# Side-chain swaps in a nanobody against a bacterial nucleotidyltransferase

The nanobody covered a mixed surface on a nucleotidyltransferase from the Bacteroidota/Chlorobiota group. A stretch of strand ran through the site, with aromatic helix residues, a cluster of acidic side chains and a polar loop around it.

Target sequence: MDKKYALNIAKRFSAEIKNIISAENVILFGSYAKGNYHKWSDIDIAIIVKNSNFDYFDIYKKLGAITLKLDTRIEPIIMDRTKDYSGFIESIKKEGIVIRS

Starting nanobody: QVQLQESGGGLVQAGGSLRLSCAASEHTFSLKTMGWFRQAPGKEREFVAAIIGRGAYRYYADSVKGRFTISRDNAKRTQYLQMSSLKPEDTAVYYCAALPIPTLNFDSELYEYWGQGTQVTVSS

Computed backbone of the complex, before any changes:
């Protein structure tokens, strides 16, 4: 339940999703990245994609299975960079920890 | 079956404020993205704001950023849109919408659940 644990889980999650979704980046963000986490905090993982040429519900079903295997506190959030008109992804890249680039 | 019901619309003078509410008939905590869209007469429905995931990440269209605030009360199964500094251009029917997945993609075709809409009219 510390930052080192969250980093290890995020790295394992990033490896598990390679055959499921083509991510441009995988970024640990939120409380674990900022260091203000507690034992109930989610492990927020951004999955940055170039486009949405996939079935979102099918992909999230597969992501859910991985979270059950690794840690149910993982919340994967798919972010389509073409749909971010306000710079949210850039903020995440700045404040988060890039797991895969 | 999830049903969404908006309330709080009405007529307001420019510069005024309104608070919209969206109540769900069931547990909305399984709904991972909740948001607002609006449609002005003769225009396409457009995204306004969303609250994403368990971490409650808030995202706003540029046209409302700094003036609108989205929030939710999980105990009441309700989300809110606090609208301030209203302009005549904000006149529209406002729709509550929801998804069972947390995503930064606000295409309306992804949203499974929709309310009936509430009219907001801003007079100059």
């Amino acid at each position: 339940m510390d930052k080192k644990y969250a980093l290890n889980i995020a790295k394992r999650f990033s490896a598990e999703i390679k055959n499921i979704i083509s991510a441009e980046n995988v970024i640990l963000f939120g409380s674990y990245a900022k260091g203000n986490y507690h034992k109930w905090s989610d492990i927020d993982i951004a999955i940055i994609v170039k486009n949405s040429n996939f079935d979102y519900f099918d992909i999230y079903k597969k992501l859910g299975a991985i979270t059950l295997k690794l840690d149910t506190r993982i919340e994967p959030i798919i972010m389509d960079r073409t749909k971010d008109y306000s710079g949210f992804i850039e903020s995440i890249k700045k404040e988060g920890i890039v797991i895969r680039s | 079956q999830v049903q969404l019901q908006e309330s709080g619309g009405g007529l307001v003078q420019a510069g005024g404020s309104l608070r919209l509410s969206c109540a769900a008939s069931e547990h909305t905590f399984s709904l991972k993205t909740m948001g607002w869209f609006r449609q002005a007469p003769g225009k396409e429905r457009e995204f306004v704001a969303a609250i994403i995931g368990r971490g409650a990440y808030r995202y706003y269209a540029d046209s409302v950023k700094g003036r609108f605030t989205i929030s939710r009360d999980n105990a009441k199964r309700t989300q809110y849109l606090q609208m301030s500094s209203l302009k005549p251009e904000d006149t529209a029917v406002y729709y509550c919408a929801a998804l069972p997945i947390p995503t930064l993609n606000f295409d309306s075709e992804l949203y499974e659940y929709w309310g009936q809409g509430t009219q907001v009219t801003v007079s100059s």

All structures and binding changes described here were computed, and none was measured in the lab. Numbering is sequential along each chain and follows no antibody scheme. Each step made one swap in the incumbent, the best binder up to that point.

## Step 1: Leu99 to Val

With Leu99 to Val in CDR3, the binder was predicted to bind less avidly than the starting design. Leucine had only grazed the target's Phe57, whereas valine packed against it. Further along the loop, however, binder Leu104 lost its backbone hydrogen bond to target Asp80 and its packing on Asp84. Position 99 may have mattered more for supporting the loop than for touching the target.

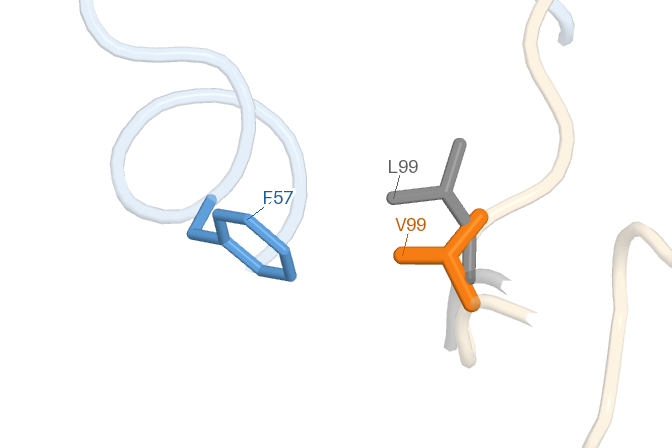
Leu99 to Val beside target Phe57, with the old side chain gray, the new one orange and target residues blue. In every panel, a dashed line is a polar contact in that particular model; the text follows the consensus of the predictions, so the two can differ.

## Step 2: Gly53 to Arg

For Gly53 to Arg in CDR2, the predicted binding outlook was strongly negative. Where glycine had just brushed target Glu75, arginine formed salt bridges with Asp42, Asp44 and Glu75 and packed on Ile77. But the binder's neighbouring Arg54 lost its packing on Asp42 and its hydrogen bonds to the backbone of target Arg73 and Ile74. Complementary charge apparently could not make up for disturbing the loop.

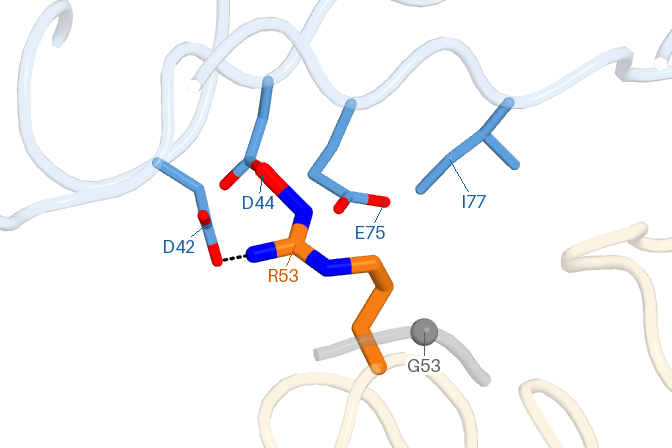
Gly53 to Arg with target Asp42, Asp44, Glu75 and Ile77.

## Step 3: Gly53 to Ala

The complex bearing Gly53 to Ala was predicted to be much looser than the incumbent's. Alanine made no more contact with target Glu75 than glycine had, yet binder Arg54 lost the same interactions as before. Since even a methyl group did this, the position probably needed glycine's small size or backbone freedom.

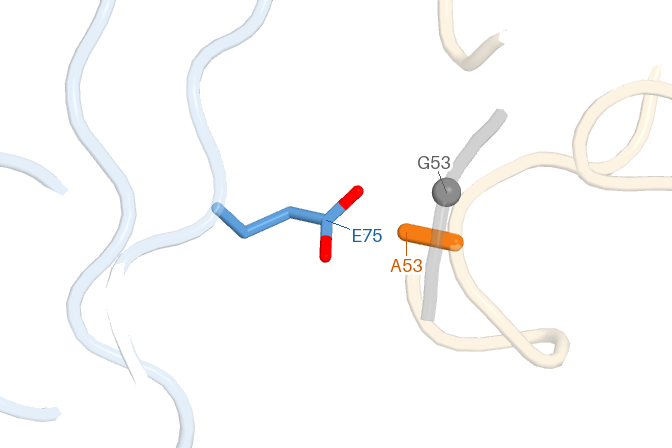
Gly53 to Ala beside target Glu75.

## Step 4: Asn105 to His

Asn105 to His, in CDR3, hurt predicted binding. Asparagine had hydrogen-bonded to target Ser52 and Tyr56; histidine kept only the packing on Tyr56. Binder Phe106 gained packing on the target's Lys83 to Tyr85 stretch, but this apparently did not offset the missing bonds.

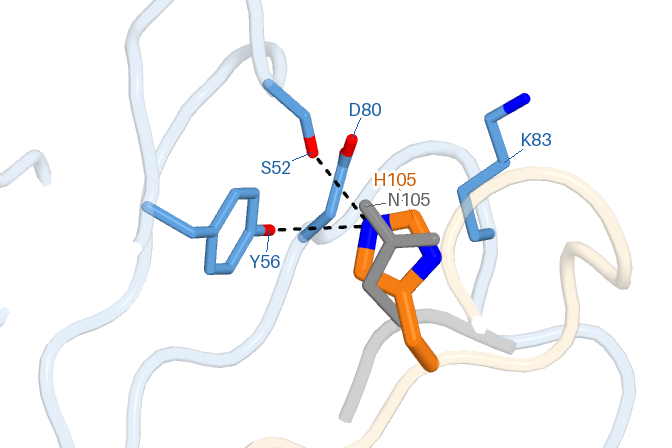
Asn105 to His with target Ser52, Tyr56, Asp80 and Lys83.

## Step 5: Arg54 to Pro

Swapping Arg54 to Pro in CDR2 was expected to leave a weaker binder. Proline still packed on target Asp42 and Glu75, but gave up both salt bridges and the hydrogen bonds to Arg73, Ile74 and Glu75. With neither a charge nor a backbone NH, it had little to offer this acidic patch, although binder Lys32 did pick up a salt bridge to Glu75.

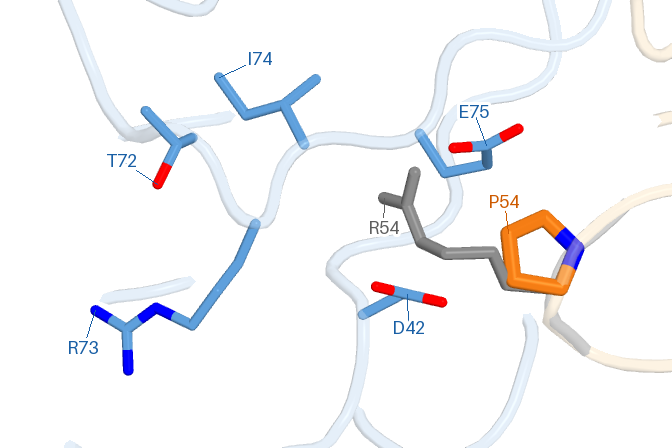
Arg54 to Pro with target Asp42, Thr72, Arg73, Ile74 and Glu75.

## Step 6: Tyr57 to Asp

The binder with Tyr57 to Asp in CDR2 was predicted to bind far less avidly than the incumbent. The tyrosine had packed on target Phe29, Asp44, Ile77 and Phe88 and hydrogen-bonded to Asp44. Aspartate lost all of this and placed a negative charge beside Asp44, so lost packing and repulsion probably both contributed.

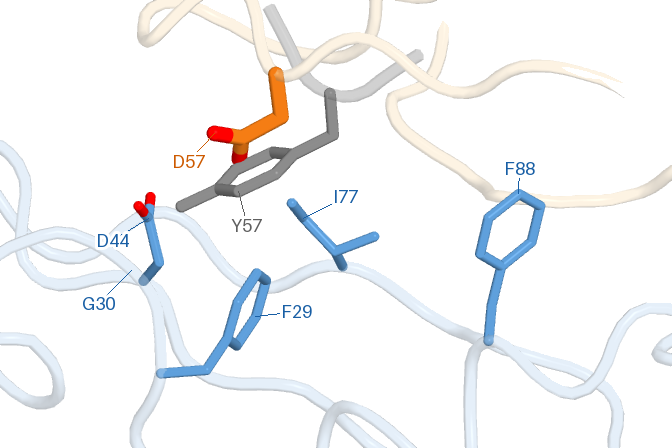
Tyr57 to Asp with target Phe29, Gly30, Asp44, Ile77 and Phe88.

## Step 7: Tyr59 to Glu

The computed outlook for Tyr59 to Glu, also in CDR2, was negative. Tyrosine had lain against target Asp84, Ser86 and Phe88, hydrogen-bonding along the Asp84 to Ser86 loop. Glutamate made no lasting contact, and the nanobody took a different pose, suggesting that the ring had helped to orient it.

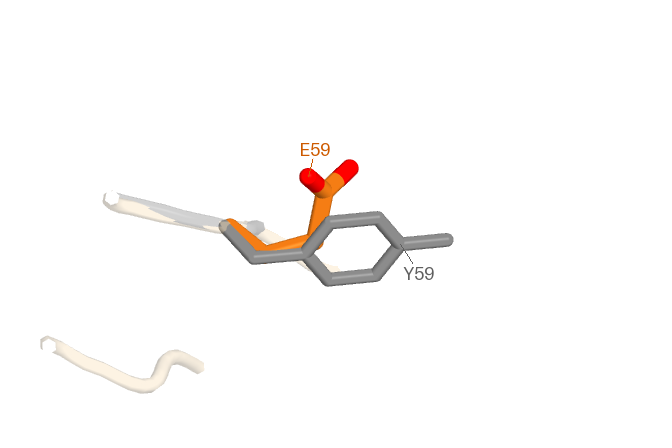
Tyr59 to Glu, with the old binder laid onto the new pose and no target residue near enough to draw.

## Step 8: Leu104 to Val

With Leu104 to Val in CDR3, the modelled complex was tighter, and this became the incumbent. Valine kept the backbone hydrogen bonds to target Ile78 and Asp80 and the packing on Met79 and Asp84, but did not reach Phe88. Binder Asn105 settled against target Asp80 and Lys83, and framework Phe47 against Tyr85, while binder Tyr59 lost some hydrogen bonds. A compact, beta-branched residue favors an extended backbone, which may have suited pairing with the target strand.

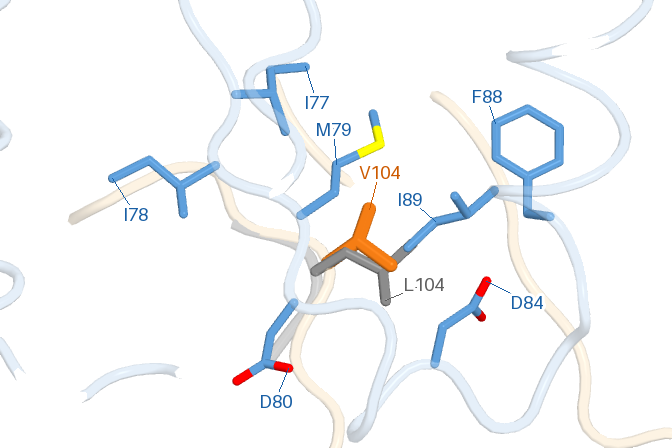
Leu104 to Val with target Ile77, Ile78, Met79, Asp80, Asp84, Phe88 and Ile89.

## Step 9: Asn105 to Gln

Asn105 to Gln, tried on the new incumbent, badly hurt predicted binding. Glutamine merely skimmed target Ser52, Tyr56 and Lys83, without asparagine's hydrogen bonds, and binder Val104 lost its backbone bond to target Asp80. One extra methylene seemed enough to put the same amide out of register.

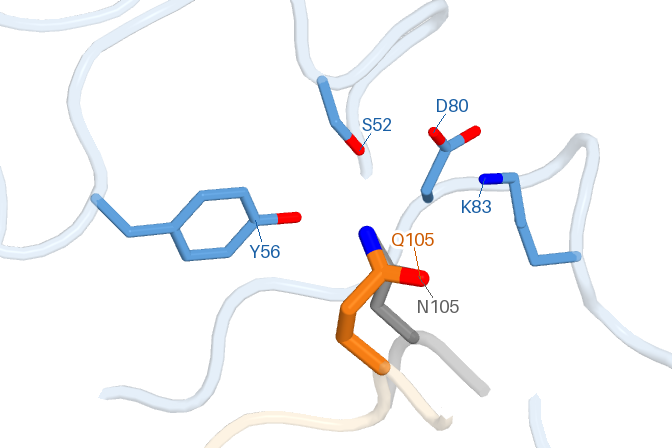
Asn105 to Gln with target Ser52, Tyr56, Asp80 and Lys83.

## Step 10: Thr103 to Val

Swapping Thr103 to Val in CDR3 gave a stronger binder by prediction, and it was carried forward alongside Val104. Threonine had packed on target Tyr56 and hydrogen-bonded to the backbone of Ile78. Valine gave up that bond but packed on both Tyr56 and Tyr60. The two residues are nearly the same shape, so these rings probably preferred a methyl to a hydroxyl.

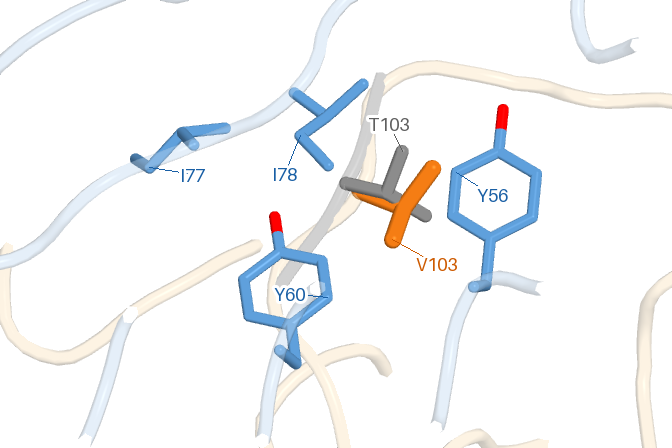
Thr103 to Val with target Tyr56, Tyr60, Ile77 and Ile78.

## Step 11: Val104 to His

The binder with Val104 to His was expected to bind less avidly than the incumbent. Histidine kept valine's contacts and added packing on target Phe88. However, binder Asn105 came away from target Asp80 and Lys83, and binder Phe106 lost a backbone hydrogen bond to Lys83. The larger ring may have pushed the following residues off the surface.

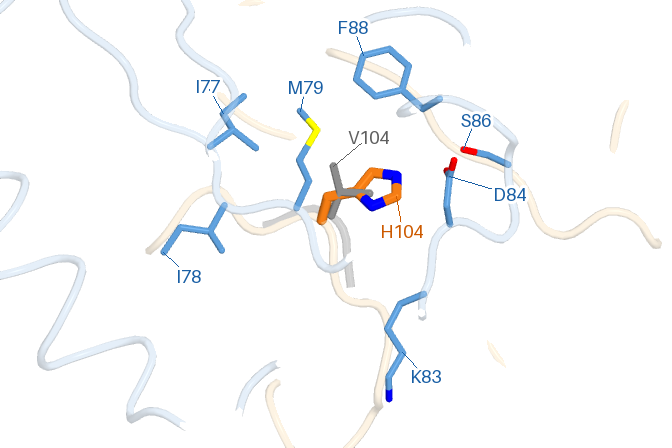
Val104 to His with target Ile77, Ile78, Met79, Lys83, Asp84, Ser86 and Phe88.

## Step 12: Val103 to Met

For Val103 to Met, the predicted outlook was negative. Methionine stayed on target Tyr56 and traded Tyr60 for Ile78, with no other contact changing. That exchange did not clearly explain the result, though a long, flexible chain may have steadied the loop less well.

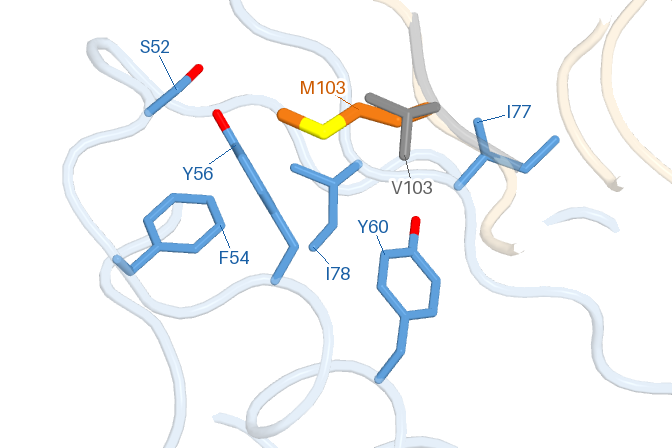
Val103 to Met with target Ser52, Phe54, Tyr56, Tyr60, Ile77 and Ile78.

## Step 13: Val104 to Ala

The complex bearing Val104 to Ala was computed to be looser than the incumbent's. Alanine retained both backbone hydrogen bonds and the packing on target Met79, but touched Phe88 instead of Asp84. Smaller was evidently not enough, and valine's branching probably contributed to its fit.

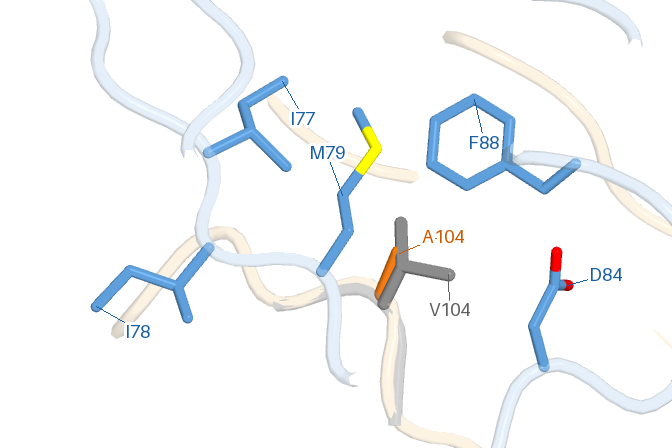
Val104 to Ala with target Ile77, Ile78, Met79, Asp84 and Phe88.

## Step 14: Val104 to Lys

Val104 to Lys sharply reduced predicted binding. Lysine made a salt bridge with target Asp84 and packed on Met79 and Phe88, but lost the backbone bond to Asp80. The backbone bond from binder Phe106 to target Lys83 went too. The new charge pair seemed a poor exchange for close main-chain pairing.

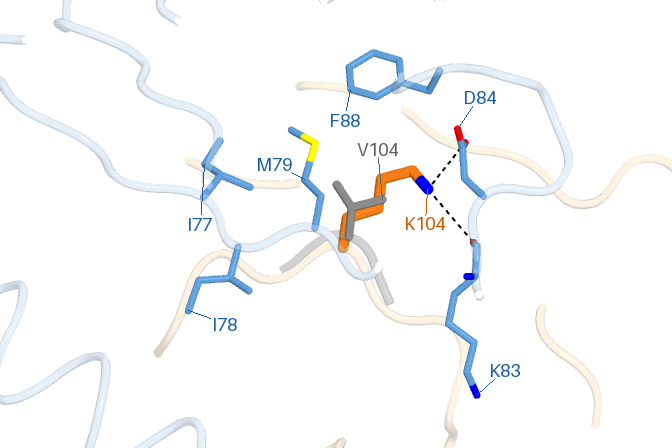
Val104 to Lys with target Ile77, Ile78, Met79, Lys83, Asp84 and Phe88.

## Step 15: Val103 to Pro

Swapping Val103 to Pro was predicted to leave a much weaker binder. Valine's packing on target Tyr56 and Tyr60 vanished, with nothing steady in its place. The pose shifted, and binder Tyr57 lost its hold on target Asp44. A second proline directly after binder Pro102 probably forced an unsuitable backbone shape.

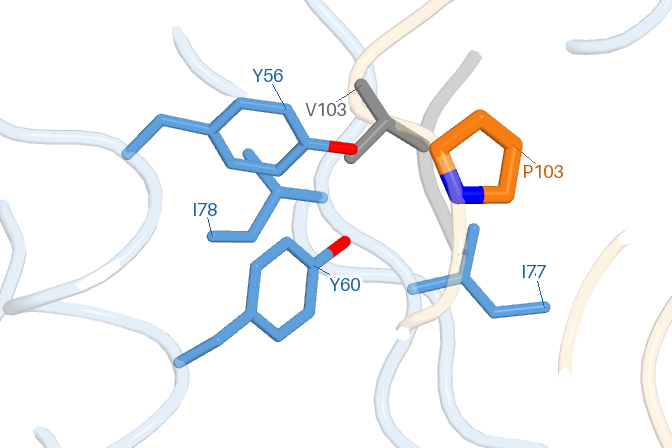
Val103 to Pro with target Tyr56, Tyr60, Ile77 and Ile78.

## Step 16: Asn105 to Ser

With Asn105 to Ser, the binder was expected to bind less avidly than the incumbent. Serine kept neither the hydrogen bonds to target Ser52 and Tyr56 nor the packing on Asp80 and Lys83. Although polar, it was presumably too short to reach those partners.

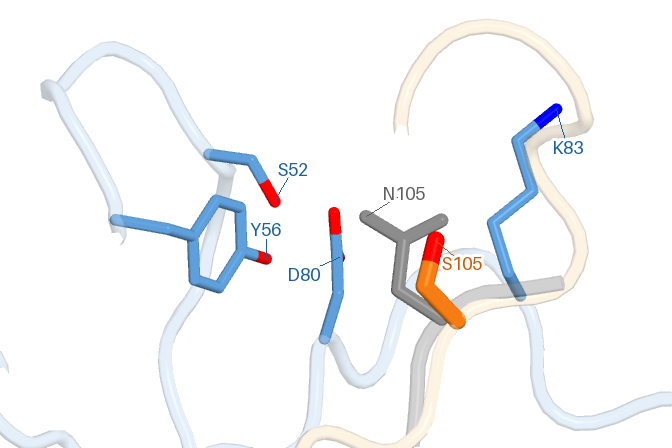
Asn105 to Ser with target Ser52, Tyr56, Asp80 and Lys83.

## Step 17: Asn105 to Leu

The modelled outlook for Asn105 to Leu was strongly negative. Leucine packed on target Tyr56, but its side chain could not hydrogen-bond, and binder Val104 lost its backbone bond to target Asp80. Leucine is close to asparagine in size, which suggested that this site needed polarity as well as the right reach.

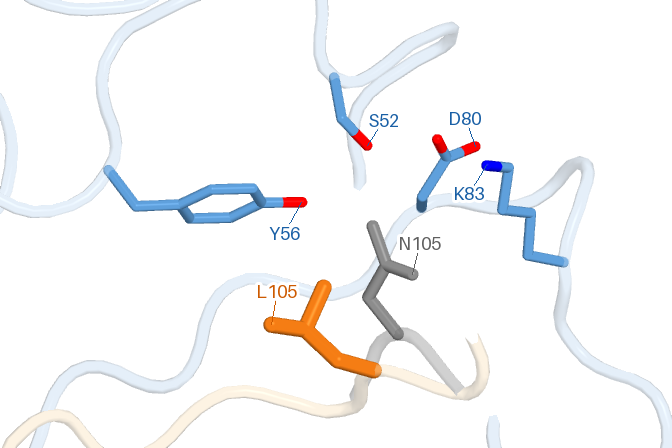
Asn105 to Leu with target Ser52, Tyr56, Asp80 and Lys83.

## Step 18: Gly55 to Asn

The complex bearing Gly55 to Asn in CDR2 was predicted to be tighter, and the swap was kept. Glycine had only grazed target Asp42 and Glu75, whereas asparagine hydrogen-bonded to Asp44. Asparagine tolerates many of the turn conformations that glycine adopts, so it may have added this bond without straining the loop. Binder Val103 lost its packing on target Tyr60, which was therefore probably dispensable.

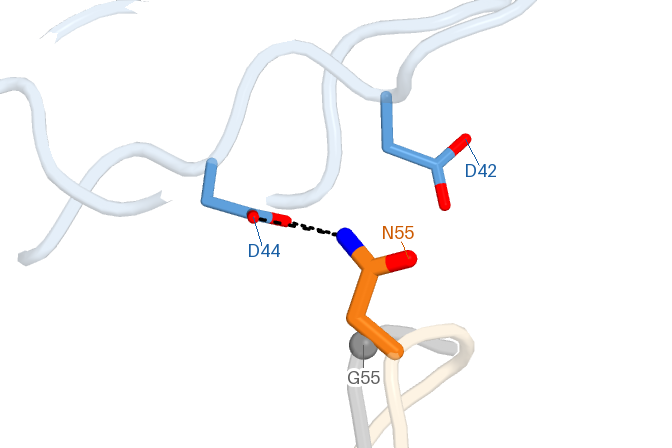
Gly55 to Asn with target Asp42 and Asp44.

## The resulting nanobody

The best design combined Leu104 to Val, Thr103 to Val and Gly55 to Asn. It was predicted to bind far better than the start, with a confidently modelled interface.

Final sequence: QVQLQESGGGLVQAGGSLRLSCAASEHTFSLKTMGWFRQAPGKEREFVAAIIGRNAYRYYADSVKGRFTISRDNAKRTQYLQMSSLKPEDTAVYYCAALPIPVVNFDSELYEYWGQGTQVTVSS

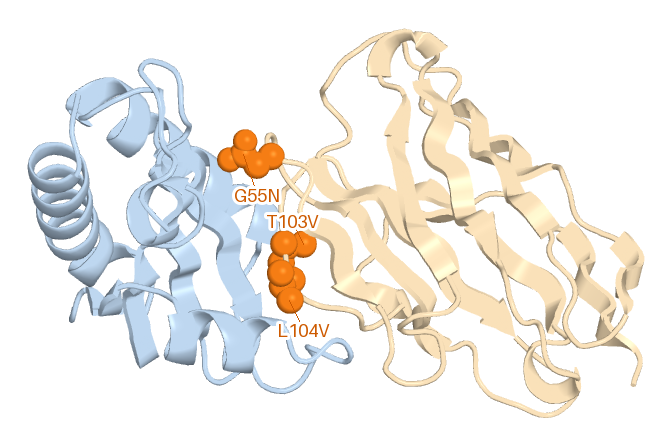
The whole final complex, with the target pale blue, the binder pale orange and the side chains that differ from the start as orange spheres.

## What this target wants from a binder

The predictions favored a CDR3 whose backbone paired with target Ile78, Asp80 and Lys83. That meant compact, branched valines at binder positions 103 and 104, and asparagine at 105 to reach target Ser52 and Tyr56. Leucine was preferred to valine at binder position 99. Binder Pro100, Ile101 and Pro102 covered the target's aromatic helix face, and binder Asp107 paired with target Lys83, though none of these was varied.

In CDR2, the predictions favored glycine at 53, arginine at 54 against the target's acidic patch, and asparagine at 55 to bond with target Asp44. They also favored tyrosines at binder positions 57 and 59, both packing on target Phe88.

They argued against adding a side chain at binder position 53, acids at 57 or 59, proline at 54 or 103, and long side chains at 103 or 104. Above all, they disfavored new salt bridges or packing that came at the cost of existing hydrogen bonds to the target's backbone.